A tryptophan on one of the target's helices marks the edge of this binding site, which also spans a second helix, a strand and a charged loop. The target is cytochrome C from Sphingomonadales, and the binder is a nanobody.

Target sequence: MKKMLILAALVGLTASPAQAEHWDVIGTKLKDTCPIGKYMAIVKDFNQWGRSYGYTATILTPIQDQDQTMFWWIGKTENAAKFGAAWDAWRDGLSDPNSTPAKLQARFADCATNHSRSGYDAW

Starting nanobody: DVQLVESGGGLVQAGGSLGLSCAASGTIGKIYRVGWYRQAPGKQREMVATSSFAGVIIYADSAKGRFTISRDNAKNTVYLQMNSLKPEDTAVYYCNYQLELRAGVTEDYWGQGTQVTVSS

In silico complex, binder last:
């Protein structure tokens, strides 16, 4: 009786293993033509688009760092599969100049240069 | 390596027109964005016109309605047609190619510049 109840309860309660949150980490520098306020406005519009795909960006500006001109884009999704879906939606949108991704990409490109990009599992 | 050569600058009277071109050669790879910037003496460099990978075009307010960016991808060349020129347009004009090194990582390349002088 205890073995049957434990098996059913444990399997039912533990059937959904935890998934790592995915972190999409981009090292970015602003161009001379782009003050931080202009960049943050683009980020706000990006996050409006990203909500549909479960992707949210947070910007880390340096307080204490070796390079005070480098800031970090921290894009988060619930898991790597959600990141993959967001990535595909962004890439596919870039083929249409009237799409939100294409318009955002153009605004980001005028404003910043991406020097590195890495993906992480976050536990 | 990428080499950029601008041409078409010169002296023109106010109200006149000039066409700039920028030919890119070498290992171009994937183009993320191309464009034109300018810098007048004692001023910061400013964007004039850009064209993204998808063909989204952005103009500075000072250029809208007077300047036209275009490109010929087969020749790896970007153009800037400047009409109704004003003395305030006097500057060194630079072409810029932003190339993608790998997914999500880019590098900017600049030409040496071409002088545009608009006399009143």
């Amino acid at each position: 009786m205890k073995k049957m109840l434990i098996l059913a309860a444990l399997v039912g309660l533990t059937a959904s293993p935890a998934q790592a949150e995915h972190w999409d980490v981009i090292g970015t520098k602003l161009k001379d033509t782009c003050p931080i306020g202009k960049y943050m406005a683009i980020v706000k519009d990006f996050n409006q688009w990203g909500r549909s795909y479960g992707y949210t960006a947070t910007i880390l500006t340096p307080i204490q760092d070796q390079d005070q001109t480098m800031f970090w884009w921290i894009g988060k999704t619930e898991n790597a599969a959600k990141f993959g879906a967001a990535w595909d939606a962004w890439r596919d949108g870039l083929s249409d100049p009237n799409s939100t991704p294409a318009k955002l990409q153009a605004r980001f490109a005028d404003c910043a240069t991406n020097h590195s990009r890495s993906g992480y599992d976050a536990w | 390596d990428v080499q950029l050569v601008e041409s078409g600058g010169g002296l023109v009277q106010a109200g006149g027109s000039l066409g700039l071109s920028c030919a890119a050669s070498g290992t171009i790879g994937k183009i993320y964005r191309v464009g034109w910037y300018r810098q007048a003496p004692g001023k910061q460099r400013e964007m004039v016109a850009t064209s993204s990978f998808a063909g989204v075009i952005i103009y500075a307010d000072s250029a809208k309605g007077r300047f036209t960016i275009s490109r010929d991808n087969a020749k790896n060349t970007v153009y800037l047609q400047m009409n109704s020129l004003k003395p305030e347009d006097t500057a060194v004009y630079y072409c810029n190619y932003q190339l993608e090194l790998r997914a999500g990582v880019t590098e900017d390349y600049w030409g040496q510049g071409t002088q545009v002088t608009v006399s009143s």

All structures and outcomes here come from a model, with nothing measured at the bench. Numbering runs sequentially along each chain and follows no antibody scheme.

Initially, the binder's CDR1 and CDR2 rest on the target helix around A106 and A109, while CDR3 follows the target strand around N114 and reaches the tryptophan, W87. Each step mutates the incumbent, the best binder so far.

What follows from S to W at position 52 in CDR2, with Q to V at position 98 in CDR3?

Prediction: The variant scores far below the incumbent and is dropped. The model cannot place it reliably, so its contacts are unknown. Binder S52 sits against target A106, where tryptophan may not fit, but the mutation at 98 could also contribute.

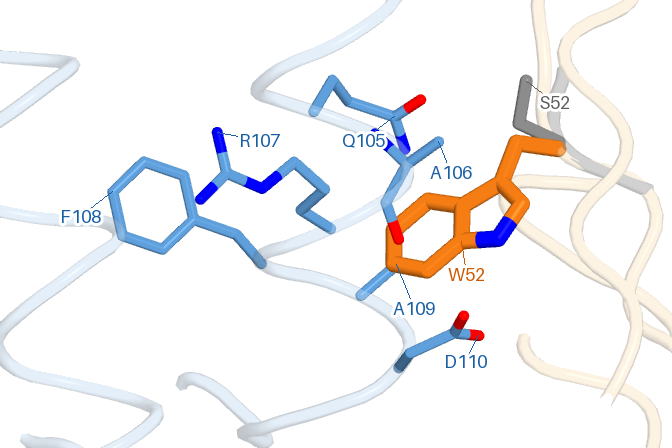
S to W at position 52, overlaid on the earlier pose beside target Q105 to D110, with the old side chain gray, the new one orange and target residues blue. Dashes in these pictures mark polar contacts in a single prediction; a bond that most other predictions lack is treated as absent in the text.

How does the binder fare with F to L at position 53, A to F at position 103 and E to K at position 107?

Prediction: It comes out ahead and becomes the incumbent. In CDR3, F103 keeps alanine's contact with target W87 and also reaches target R117, both plausible partners for an aromatic ring. Binder L53 only grazes the target, K107 makes no lasting contact, and A54 now meets target A102. No mutation can be credited alone.

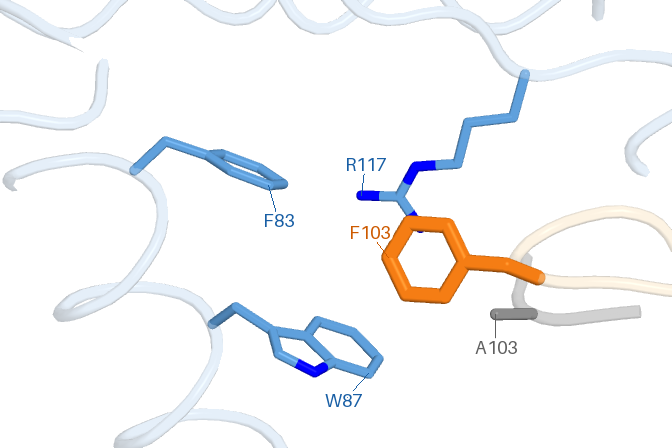
A to F at position 103, with target F83, W87 and R117.

What about Y to H at position 32 in CDR1, with A to L at position 54 in CDR2?

Prediction: The pair is predicted to destabilize the complex greatly and is discarded. Binder H32 still hydrogen-bonds to target Q105 but lacks tyrosine's packing against Q105 and A109. Binder L54 loses alanine's contact with target A102, and binder S52 leaves target A106, suggesting that CDR2 no longer seats closely.

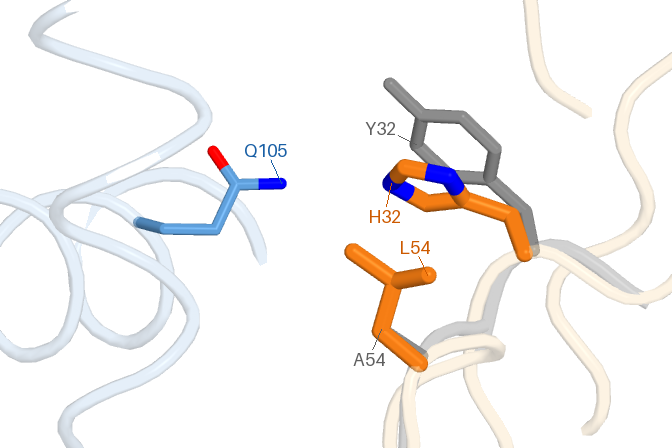
A to L at position 54 and Y to H at position 32 near target Q105, with the old binder overlaid on the new pose.

Where do Q to L at position 98 and L to I at position 101, both in CDR3, leave the design?

Prediction: It is superior by the score, and both mutations stay. Binder residue 98 trades a hydrogen bond to the backbone of target A112 for packing against A109, whose methyl group suits leucine. That seems the likelier cause, since binder residue 101 has no persistent contact either way. Binder D108 loses its hydrogen bond to target T113.

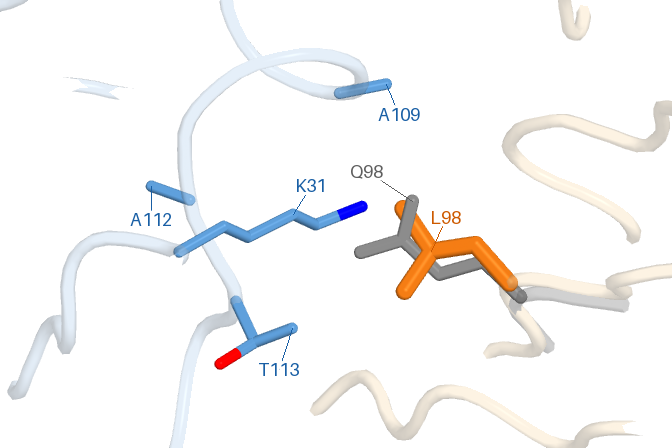
Q to L at position 98, with target K31, A109, A112 and T113.

What comes of L to I at position 53, I to L at position 58 and F to A at position 103?

Prediction: The variant comes out behind, so the incumbent stands. Binder A103 loses target W87 and merely brushes R117, while binder R33 stops packing against target D110. The exchanged CDR2 residues touch the helix only lightly. The missing ring may matter, but its effect is not isolated.

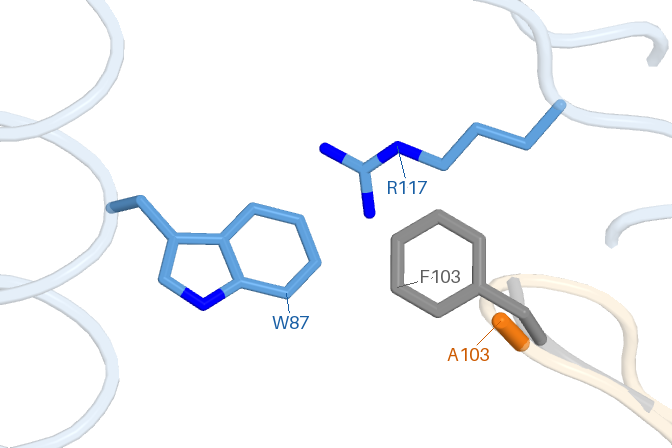
F to A at position 103, with target W87 and R117.

How does CDR3 take G to T at position 104 and D to E at position 108?

Prediction: The result is far inferior by the score and is set aside. No dependable pose emerges. In the incumbent, G104 skims the target strand and D108 forms a salt bridge with target K31. Threonine might restrict the loop, or the longer glutamate might misplace the charge.

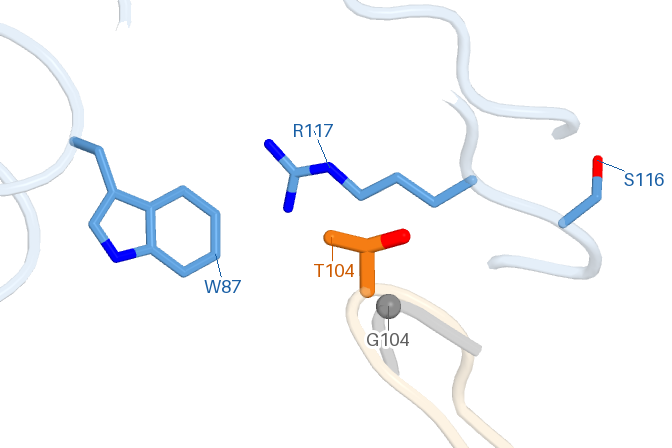
G to T at position 104, overlaid on the earlier pose with target W87, S116 and R117.

What happens with S to Q at position 52, R to T at position 102 and F to Y at position 103?

Prediction: This step scores far below the incumbent and is not kept. Binder Q52 still meets target A106, but binder V56 loses that contact and Y32 loses its backbone hydrogen bond to target Q105, hinting that glutamine crowds the helix. Binder Y103 keeps target W87 without R117, and binder T102 gives up a faint touch on target H115.

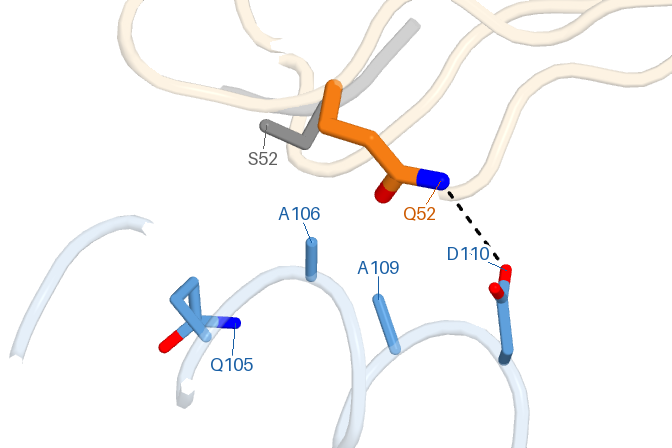
S to Q at position 52, with target Q105, A106, A109 and D110.

What does R to L at position 33 in CDR1 do alone?

Prediction: It is predicted to stabilize the complex and is carried forward. Arginine offers a salt bridge to target D110 and a hydrogen bond to the backbone of A109, but puts positive charge near target K31. Leucine keeps only the packing on A109 and D110. In the framework, Y37 gains contacts with target T33 and D110, and R45 gains a salt bridge to target D32. Relieving the repulsion plausibly lets the target loop settle against the binder.

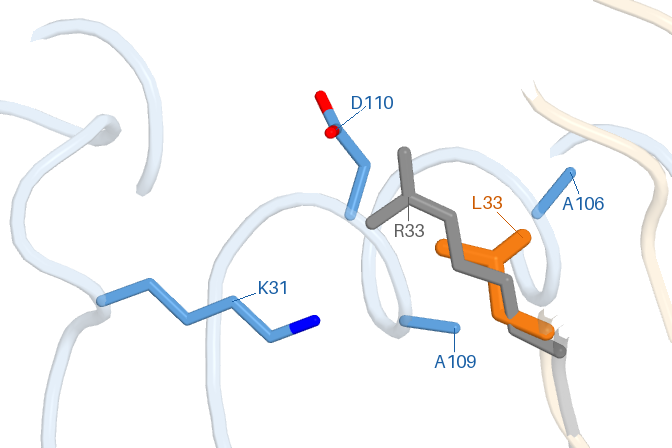
R to L at position 33, with target K31, A106, A109 and D110.

What is the effect of N to Q at position 96, F to L at position 103 and D to L at position 108?

Prediction: The design falls far behind, and the incumbent remains. Binder L108 lies against target K31 and T113 but cannot pair with the lysine's charge, and binder R45 loses its salt bridge to target D32. These losses probably outweigh the new hydrogen bond from binder Q96 to K31. Binder L103 still reaches target W87.

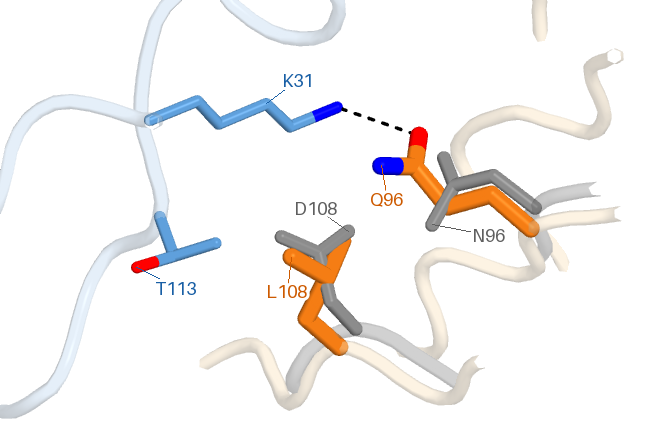
D to L at position 108 and N to Q at position 96, with target K31 and T113.

How do L to F at position 33 and T to Y at position 50 in CDR2 compare with the incumbent?

Prediction: They score far below it and are dropped. Binder Y50 takes up target A109 and D110, while binder F33 shifts toward target Q105 and A106. Framework R45 loses target D32 and T33, so the added bulk may hold that loop away.

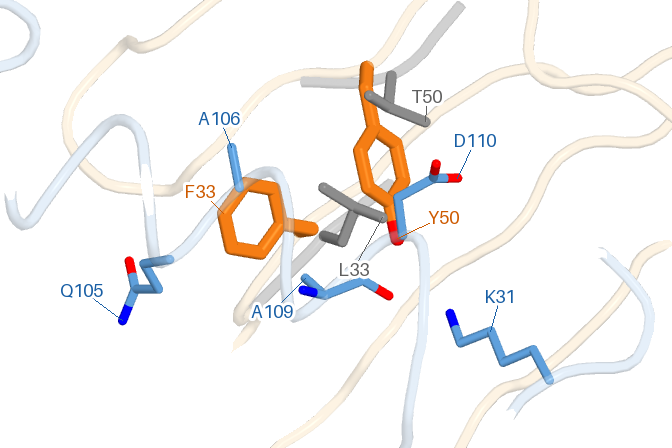
L to F at position 33 and T to Y at position 50, with target K31, Q105, A106, A109 and D110.

What does G to P at position 104 do alone?

Prediction: It is predicted to destabilize the complex sharply, so glycine stays. Proline gains packing against target R117, but binder V105 loses target S116 and binder R45 loses target D32. CDR3 probably needs glycine's backbone freedom here, which would also fit the earlier threonine result.

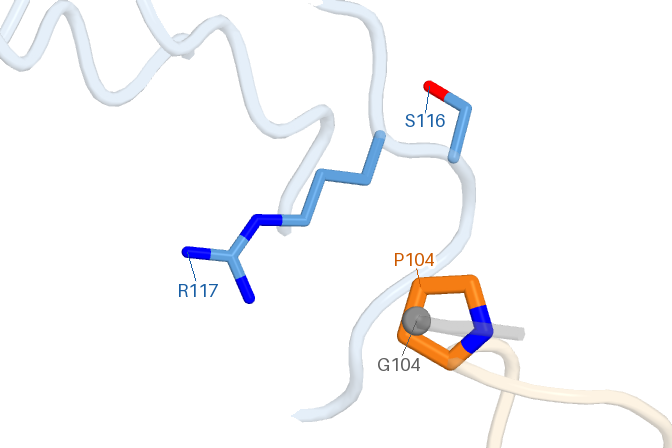
G to P at position 104, with target S116 and R117.

What results from S to N at position 52 with F to P at position 103?

Prediction: The variant scores about level with the incumbent, which stays. Binder N52 adds hydrogen bonds to target Q105 and the backbone of A102, while binder P103 leaves target W87 and binder Y32 loses its bond to Q105. Gains and losses may cancel, and the tryptophan contact appears dispensable in this combination.

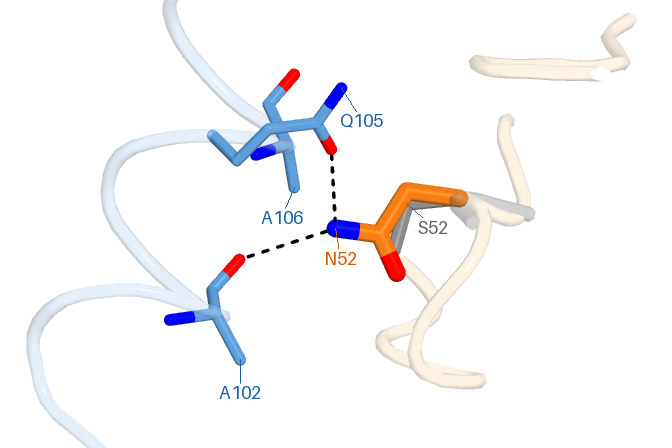
S to N at position 52, with target A102, Q105 and A106.

How about Y to I at position 32, F to Y at position 103 and V to T at position 105?

Prediction: The score is essentially unchanged, and none is adopted. Binder I32 only grazes the target helix, Y103 retains target W87, and binder T105 adds target N114 to its contacts with H115 and S116. Threonine's resemblance to valine in shape may explain its fit along the strand.

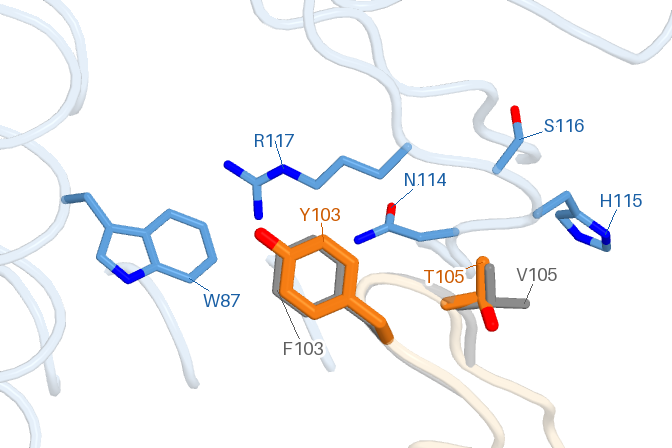
V to T at position 105 and F to Y at position 103, with target W87 and N114 to R117.

What follows from A to G at position 54 and T to R at position 106?

Prediction: The pair comes out far behind and is discarded. The model finds no trustworthy placement. In the incumbent, A54 rests on target A102 and T106 pairs backbone to backbone with target N114. Glycine removes the packing methyl, and arginine might disturb the pairing, but neither explanation can be singled out.

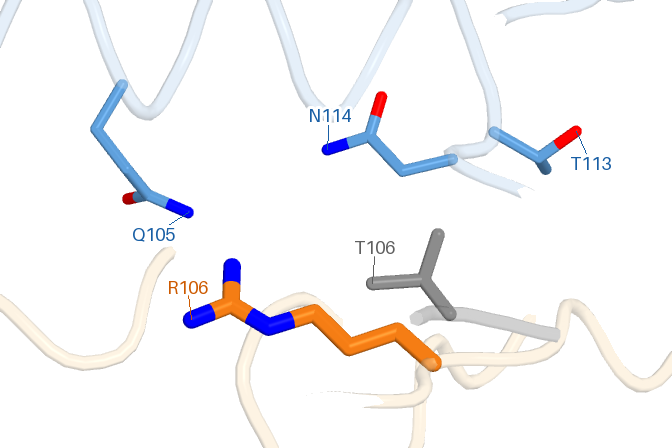
T to R at position 106, overlaid on the earlier pose with target Q105, T113 and N114.

How does the binder fare with V to M at position 34, S to A at position 52 and I to L at position 58?

Prediction: It scores above the incumbent and replaces it. Binder A52 keeps target A106, binder L58 extends to target R107, and binder M34 has no sustained contact. Binder Y37 gains a hydrogen bond to target K31, and binder L53 gains a backbone hydrogen bond and packing with target Q105. A small nonpolar residue at 52 may suit the helix, though the credit cannot be divided.

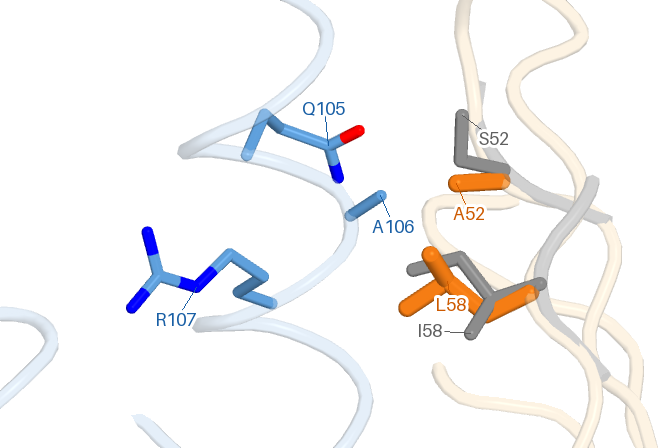
I to L at position 58 and S to A at position 52, with target Q105, A106 and R107.

This design is the best overall, scoring far above the start with a confidently predicted interface. It carries the new residues L33, M34, A52, L53, L58, L98, I101, F103 and K107.

Final nanobody: DVQLVESGGGLVQAGGSLGLSCAASGTIGKIYLMGWYRQAPGKQREMVATSALAGVILYADSAKGRFTISRDNAKNTVYLQMNSLKPEDTAVYYCNYLLEIRFGVTKDYWGQGTQVTVSS

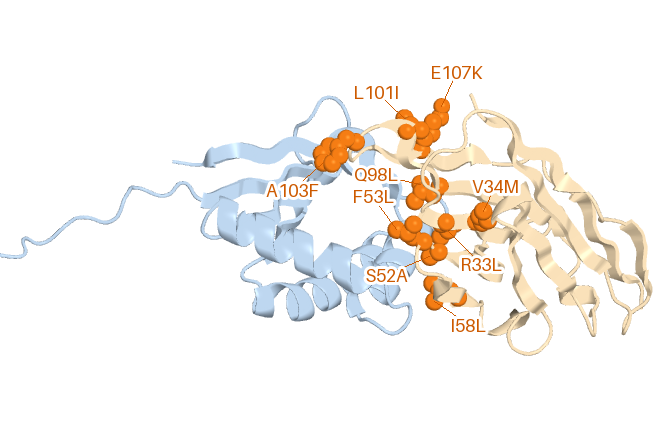
The final complex, with the target pale blue, the binder pale orange and side chains that differ from the start as orange spheres.

Against the target helix from A102 to D110, the predictions favor small or medium nonpolar binder side chains: alanine at 52 and 54, valine at 56, and leucine at 33, 58 and 98. Of these, only leucine at 33 is supported by a single mutation. At the target's charged loop they favor polar partners, with binder D108, N96 and Y37 around target K31, and binder R45 opposite target D32.

Along the target strand, the predictions favor binder glycine at 104, valine or threonine at 105, and the backbone pairing of T106 with target N114. Binder phenylalanine at 103 suits target W87, although other residues are tolerated in some combinations. They disfavor arginine at 33 beside target K31 and proline at 104. Less certainly, because the mutations come in groups, they also disfavor bulky residues at 33, 50, 52 or 54 and the replacement of D108 or T106.